Client: The target is a helix-turn-helix domain-containing protein from Bacillus: MRIALKKDSVLKEMELRGWSNYDLAKRMEVSPPTVYRVFNGDRQPGNSFIAQLLKAFNSQDFCKFFIFVDVLPKGNGEEVYHESIISSE

The starting antibody Fv, numbered sequentially along its heavy chain (HC) and light chain (LC), is: VH: QVQLQQSRAELARPGASVKMSCKASGYTFTKYDIQWVKQRPGQALEWIGYIDPKDGFKKNNQKFKDKATLTADKSSSTAYMQLSSLTSDDSAVYYCARGHYVMDYWGQGTTLTVSS VL: DIVLTQSPAILSVTPGDSVSLSCRASQSIDDDLHWYQQRSHESPRLLITYANKLASGIPSRFSGNGSGTDFTLNINSVETEDFGMYFCQQSSIKRFTFGGGTKLEIK

In silico complex, binder last:
Amino acid sequence: MRIALKKDSVLKEMELRGWSNYDLAKRMEVSPPTVYRVFNGDRQPGNSFIAQLLKAFNSQDFCKFFIFVDVLPKGNGEEVYHESIISSE
Amino acid sequence: QVQLQQSRAELARPGASVKMSCKASGYTFTKYDIQWVKQRPGQALEWIGYIDPKDGFKKNNQKFKDKATLTADKSSSTAYMQLSSLTSDDSAVYYCARGHYVMDYWGQGTTLTVSS
Amino acid sequence: DIVLTQSPAILSVTPGDSVSLSCRASQSIDDDLHWYQQRSHESPRLLITYANKLASGIPSRFSGNGSGTDFTLNINSVETEDFGMYFCQQSSIKRFTFGGGTKLEIK
Repeated sequence: MRIALKKDSVLKEMELRGWSNYDLAKRMEVSPPTVYRVFNGDRQPGNSFIAQLLKAFNSQDFCKFFIFVDVLPKGNGEEVYHESIISSE
Repeated sequence: QVQLQQSRAELARPGASVKMSCKASGYTFTKYDIQWVKQRPGQALEWIGYIDPKDGFKKNNQKFKDKATLTADKSSSTAYMQLSSLTSDDSAVYYCARGHYVMDYWGQGTTLTVSS
Repeated sequence: DIVLTQSPAILSVTPGDSVSLSCRASQSIDDDLHWYQQRSHESPRLLITYANKLASGIPSRFSGNGSGTDFTLNINSVETEDFGMYFCQQSSIKRFTFGGGTKLEIK
């Protein structure tokens, strides 16, 4: 099981604040490419990314922005991700 | 013709404060952060902090949090840095630069000399 | 803090030589590495962004490569105006840091 970003929830929160991706990166104290890689699925959010995102939104609501997902192997050895039916509040 | 024009050289006594300026022209002042960088003679560059003129959001290098205060005035397109409680270690050239994470245009520098 | 180590500290060359300057990061910084030139008594000038993207107005004899921890600035056929200091800078984390610099001097 791993953690995935709820991209649409993050984008909605950014829209409410008038933030571009650049503004989010600045508030998270990370580079803009780091934000883009997680948004595009090219990088999984690590512990520091999670903490920095919650700090940037001044939020303790992990479940608003992140979800636990199951990691299942594909039949040819590739990994396939499915949304877990168990989510934290 | 983006330009950052910095204030003139400063001579100060230990314990004093100075406020130097960085006037921007040739672009929309509120679209880019202003970065501040210190360079002692013959040494590497050291990042002080930045300010976003759009909304006043700013961040200092922890080393400078009690040393440098960053402000910006949108109406004059000017950023300011105040250095307080000066010591000889504060003698350096101070640059302002435009950019969010990359500094694409630099001011000419303001030399500060702190002597007893 | 992320430490950037530049080598060599001094590089003596003849105009027309091609050279490589090294910048090594103490941890992975992906491609968040930028290069600046500083001639004597001048402000820094941006050369390369994000490891390999040439900044506006910079001659094509300058190029950059690398990712992760090891980065290189290349100057193909050094010209007399290229002598001076070269600094790398990381933007991977909020607290930006610079390398100690490489002095490119005439042999």

Consultant: Every structure and change in binding discussed here is a computed prediction, not a measurement.

Client: What happens with LC Y50W plus LC S92R?

Consultant: The modelled interaction gets weaker. Both side chains grow, in CDR-L2 and CDR-L3 respectively, but neither the starting design nor this mutant has a reliable placement on the target, so contacts cannot explain it.

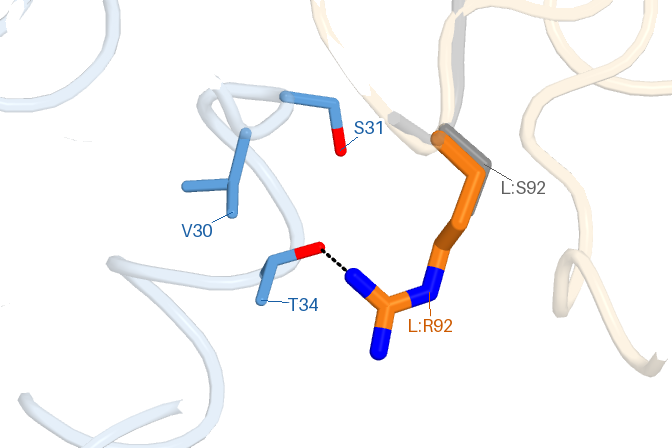
LC S92R near target V30, S31 and T34, with the old side chain gray, the new one orange and target residues blue. In every panel, a dashed line is a polar contact in that particular model; some don't hold up in repeat predictions, and the text doesn't count them.

Client: And HC F57L, in CDR-H2?

Consultant: The modelled interface deteriorates. A flat aromatic ring gives way to a branched aliphatic group, with the binding geometry still uncertain.

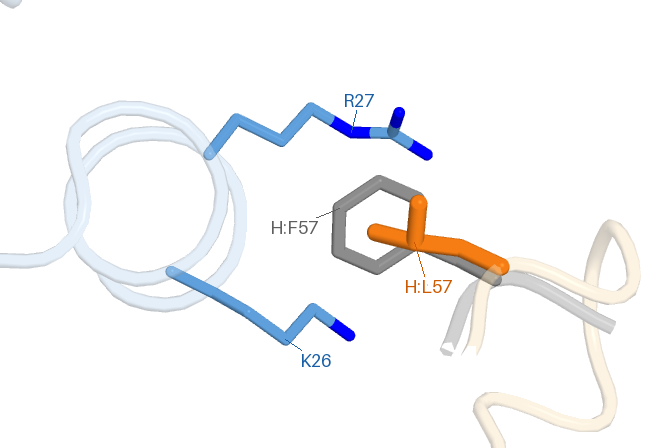
HC F57L with target K26 and R27.

Client: What about LC D30E with LC Y50L?

Consultant: The modelled interaction is about the same. The edits lengthen a CDR-L1 acid and remove a CDR-L2 ring without settling the pose. The starting design remains the current lead.

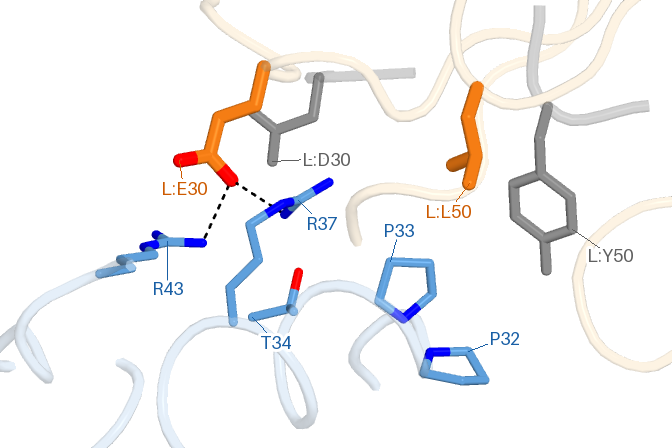
LC D30E and LC Y50L with target P32, P33, T34, R37 and R43.

Client: HC Y101S together with LC D30H?

Consultant: That pair weakens the modelled interaction. CDR-H3 loses a ring and CDR-L1 a negative charge, and their effects cannot be separated.

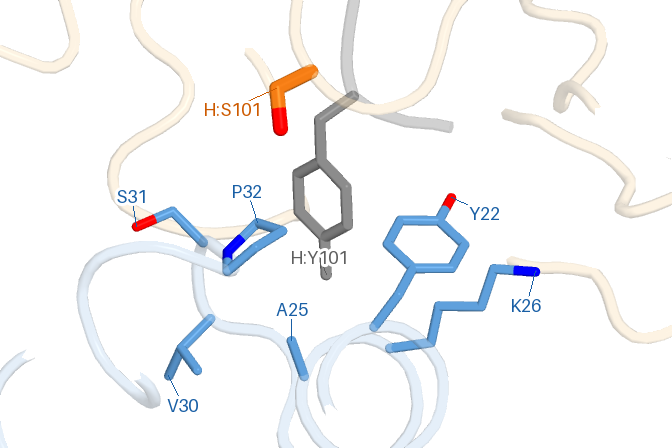
HC Y101S with target residues including Y22, K26 and P32.

Client: How do HC F57D and LC K94Y fare?

Consultant: The modelled interface gets worse. Adding an acid and removing a lysine makes the binder more negative, but there is no dependable pose to show whether that matters.

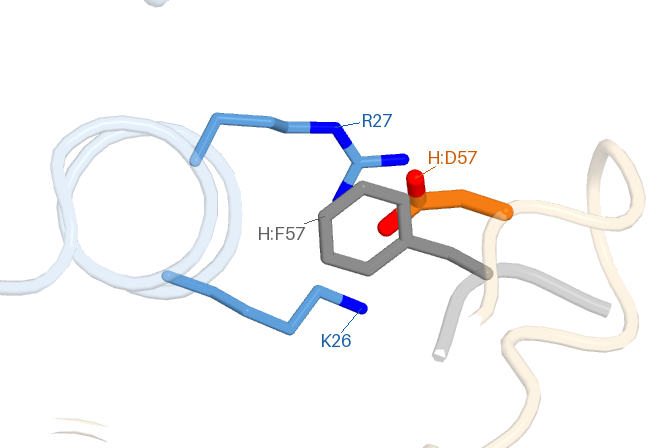
HC F57D with target K26 and R27.

Client: And HC D52H with HC K59H?

Consultant: The modelled interaction is weaker. Two opposite charges in CDR-H2 become mostly neutral histidines, whose partners, if any, are unclear.

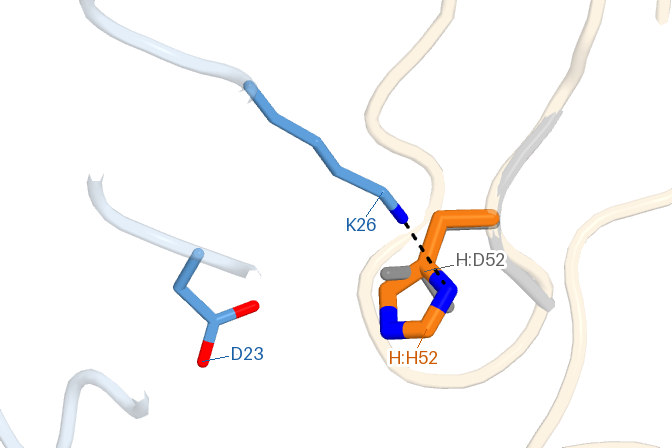
HC D52H near target D23 and K26, with the old binder laid onto the new pose.

Client: What does HC D55T do?

Consultant: It weakens the modelled interaction. This CDR-H2 carboxylate may be useful, though no trustworthy contacts back that inference here.

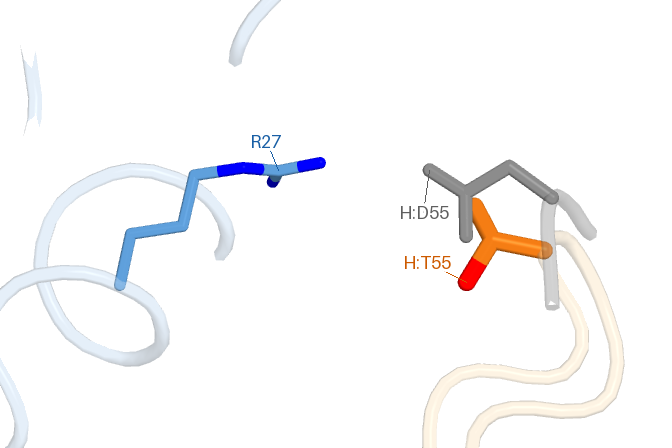
HC D55T with target R27.

Client: And HC D52Q alone?

Consultant: The modelled interface deteriorates, so the current lead is still the starting design. Glutamine is polar but longer and uncharged, suggesting that aspartate's size or charge matters.

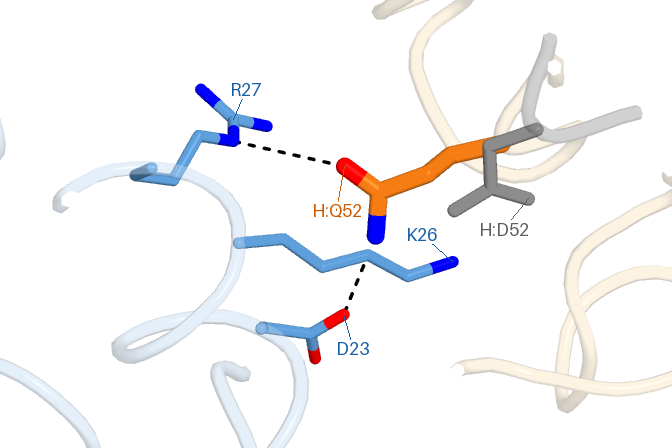
HC D52Q with target D23, K26 and R27.

Client: What about LC I93L, in CDR-L3?

Consultant: The modelled interaction gets stronger, and this mutant becomes the current lead. The complex now has a credible pose, in which the leucine only grazes target E29. So little contact hardly explains the gain; perhaps moving the side chain's branch point helps the loop settle.

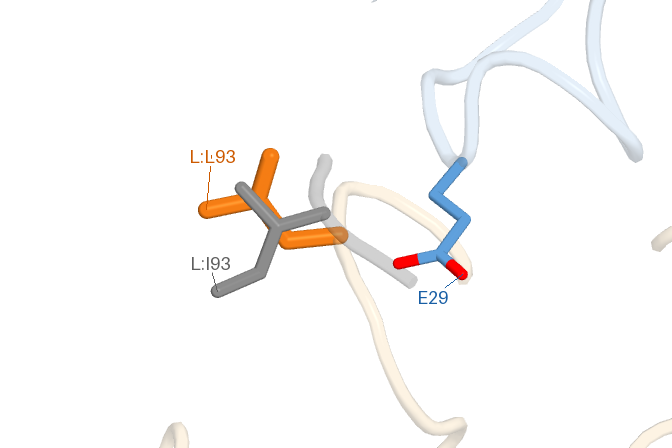
LC I93L with target E29.

Client: On that background, HC F57M plus LC S92M?

Consultant: The modelled interface deteriorates sharply. In the current lead, HC F57 rests against target K26 and R27, while LC S92 brushes target V30 and S31. With both methionines, the pose becomes uncertain. Losing the flat ring or crowding the serine's site could each be responsible.

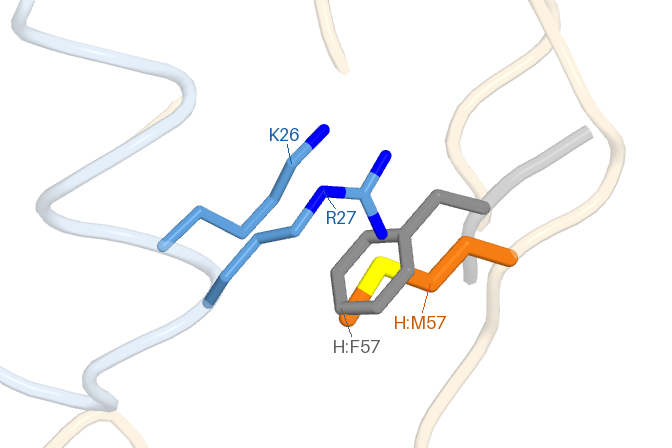
HC F57M with target K26 and R27.

Client: How does HC D52Y fare?

Consultant: The modelled interaction gets far weaker. The aspartate forms a salt bridge with target K26, despite lying near the like-charged target D23. Bulky, neutral tyrosine cannot replace that bridge, and no reliable pose remains. This fits the earlier losses with glutamine and histidine.

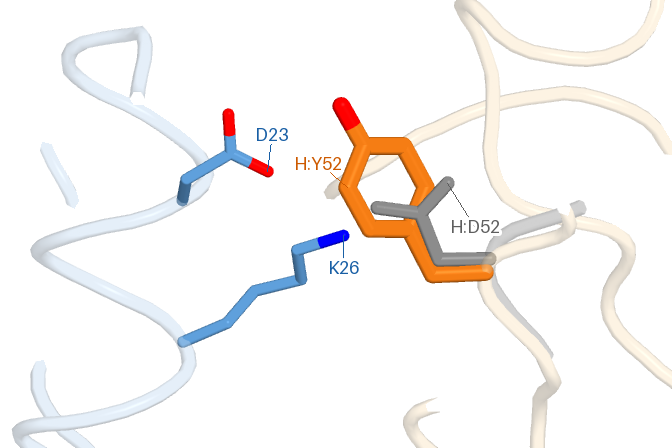
HC D52Y near target D23 and K26, with the mutant laid onto the earlier design's pose.

Client: And HC Y101L with LC S92A?

Consultant: The result is a much weaker modelled interaction. HC Y101 lies against target Y22, K26 and P32 and hydrogen-bonds to the target backbone at A25, K26 and V30. Leucine has neither ring nor hydroxyl, plausibly why the placement becomes doubtful, although the alanine may contribute.

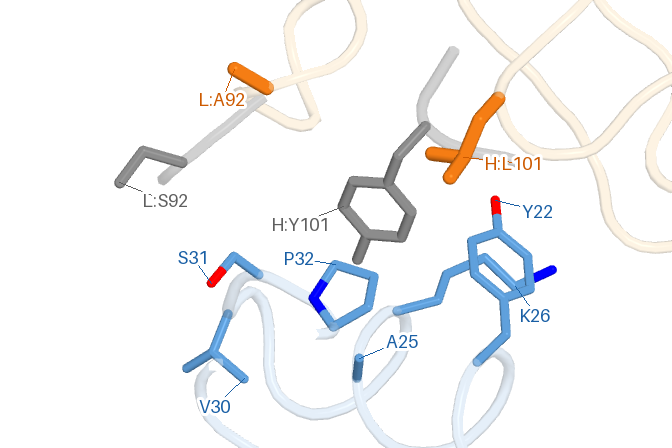
HC Y101L and LC S92A with target Y22, A25, K26, V30, S31 and P32.

Client: What about LC S92I by itself?

Consultant: The modelled interface deteriorates badly. Serine only skims target loop residues V30 and S31, yet isoleucine leaves no convincing pose. A small polar residue probably fits best, consistent with the arginine, methionine and alanine mutants, though each of those carries another edit.

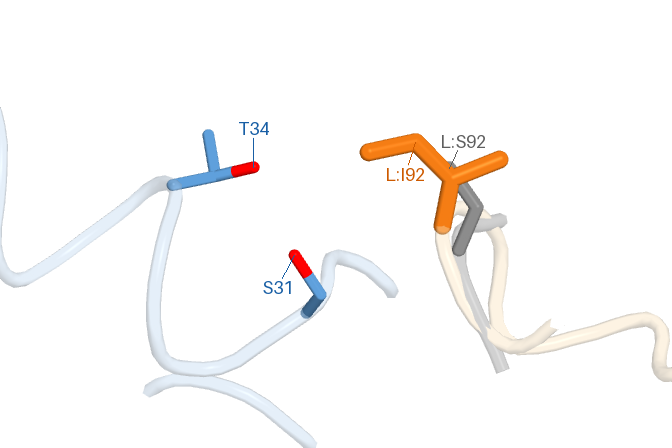
LC S92I with target S31 and T34.

Client: HC I34M combined with LC K94F?

Consultant: The modelled interface improves, and both edits join the current lead. At LC 94, lysine's glancing contact with target E29 becomes packing by phenylalanine, whose ring offers a broader surface. HC 34, in CDR-H1, has no consistent target contact before or after. The ring is the more visible explanation, but an indirect effect of methionine remains possible.

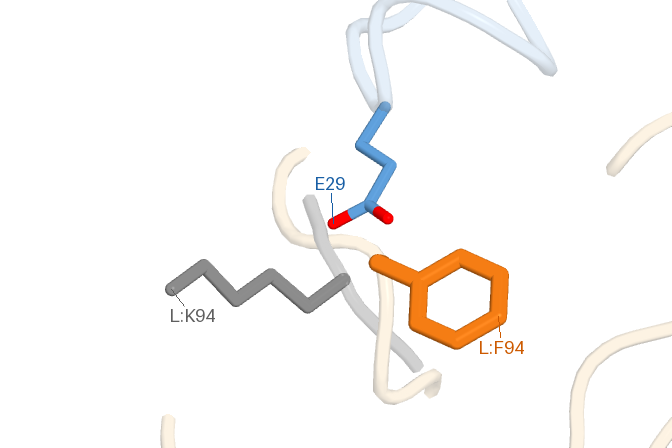
LC K94F with target E29.

Client: What does HC G99D do in CDR-H3?

Consultant: The modelled interaction gets much stronger, making this the current lead. Glycine has no lasting contact, and aspartate only just reaches target Y22, but other contacts shift. HC D33 and the backbone of HC Y101 gain hydrogen bonds to target Y22. HC Y101 also gains one to target Y36, while giving up its packing against target K26 and its bonds to the backbone of target A25 and K26. Replacing flexible glycine may favor a better-fitting loop shape.

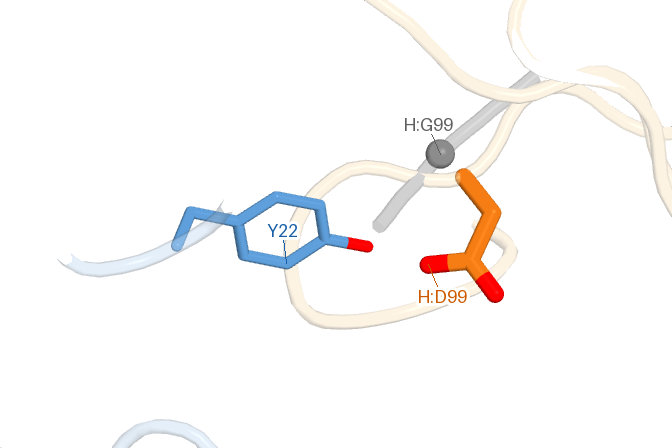
HC G99D with target Y22.

Client: And HC F57Y?

Consultant: The modelled interface is essentially unchanged, so the current lead keeps phenylalanine. Either ring lies against target K26 and R27, suggesting that the hydroxyl adds little. The bond from the HC Y101 backbone to target Y22 disappears without evident cost.

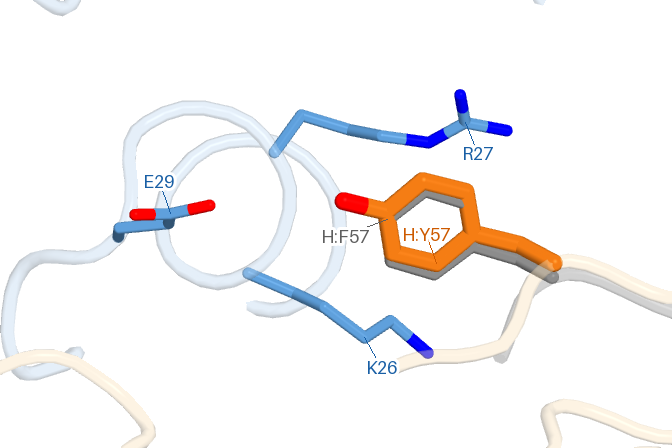
HC F57Y with target K26, R27 and E29.

Client: How about HC D33Q, in CDR-H1?

Consultant: It greatly weakens the modelled interaction. Aspartate hydrogen-bonds to target Y22 and forms a salt bridge with target K26; glutamine merely rests against both. HC D99 picks up hydrogen bonds to target Y22, but the HC Y101 backbone loses its own, and LC F94 loses its packing against target Y22 and A25. The charge seems to anchor this whole patch.

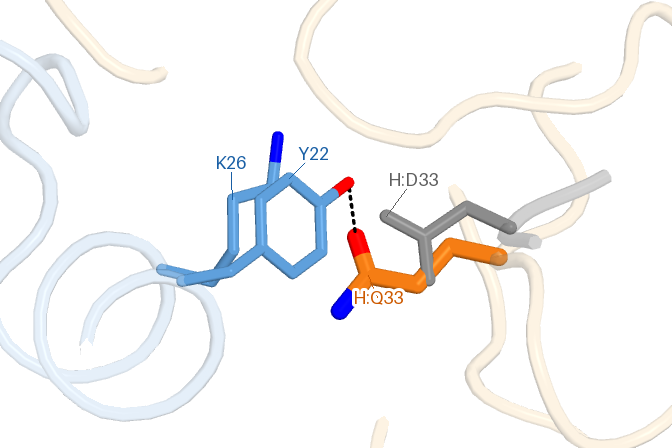
HC D33Q with target Y22 and K26.

Client: And LC D31N with LC Y50H?

Consultant: The modelled interface deteriorates. LC D31 pairs with the charge of target R37 and LC Y50 sits against target P33, whereas neither replacement holds a contact. LC D30 also loses its salt bridges to target R37 and R43, and HC D33 its hydrogen bond to target Y22. HC D52 gains a bridge to target R27 and LC L93 packs against target V30, but HC K54 now sits near that same positive arginine. The lost light-chain bridges probably matter, though neither edit can be blamed alone.

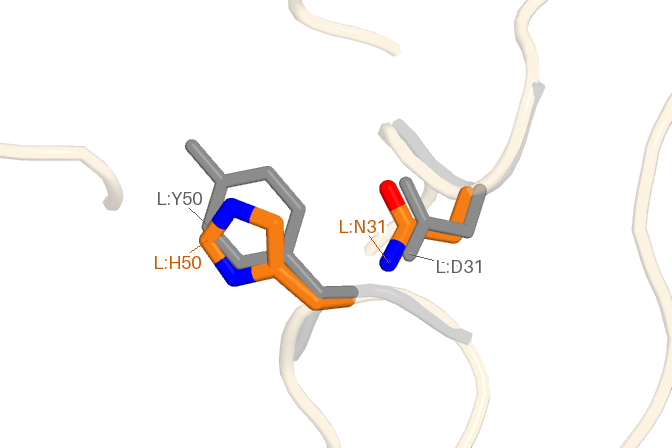
LC Y50H and LC D31N, with the old binder laid onto the new pose and no target residue drawn.

Client: Which design comes out best overall?

Consultant: The one carrying HC I34M, HC G99D, LC I93L and LC K94F. Its modelled interaction is far stronger than the starting design's, and its interface is confidently predicted. Its sequence is: VH: QVQLQQSRAELARPGASVKMSCKASGYTFTKYDMQWVKQRPGQALEWIGYIDPKDGFKKNNQKFKDKATLTADKSSSTAYMQLSSLTSDDSAVYYCARDHYVMDYWGQGTTLTVSS VL: DIVLTQSPAILSVTPGDSVSLSCRASQSIDDDLHWYQQRSHESPRLLITYANKLASGIPSRFSGNGSGTDFTLNINSVETEDFGMYFCQQSSLFRFTFGGGTKLEIK

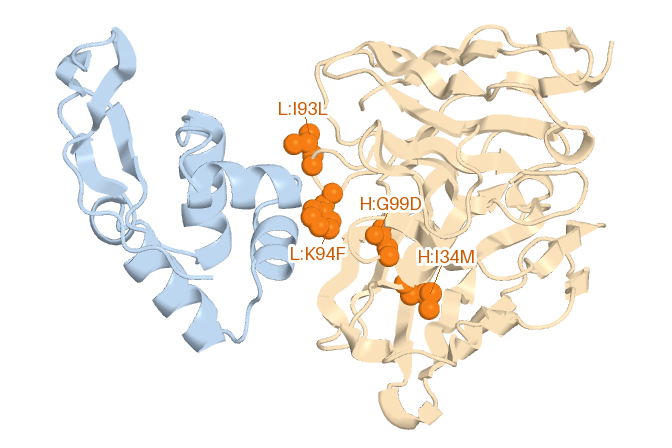
The whole final complex, target pale blue and binder pale orange, with side chains that differ from the start as orange spheres.

Client: So what does this target want from a binder?

Consultant: The predictions favor short acids facing its basic residues: HC D33 and D52 at target K26, HC D55 at target R27, LC D30 at target R37 and R43, and LC D31 at target R37. Conversely, HC K54 and K59 pair with target D23 and E29 respectively, while LC D32 hydrogen-bonds to target S31.

They also favor aromatic rings for packing. HC Y101 meets target Y22, P32 and Y36, adding hydrogen bonds to both tyrosines, and in the final design LC F94 covers target Y22, A25, K26, V30 and P32. Phenylalanine or tyrosine suits HC 57, against target K26 and R27. HC Y50, HC H100 and LC Y50 rest on target K26, Y22 and P33 respectively. Aspartate at HC 99 and leucine at LC 93 are favored despite minimal contact, possibly through loop shape.

For predicted binding, avoid neutralizing the acids, especially the pair at target K26, replacing the ring at HC 57 or HC 101 with a nonaromatic side chain, or putting bulk at LC S92.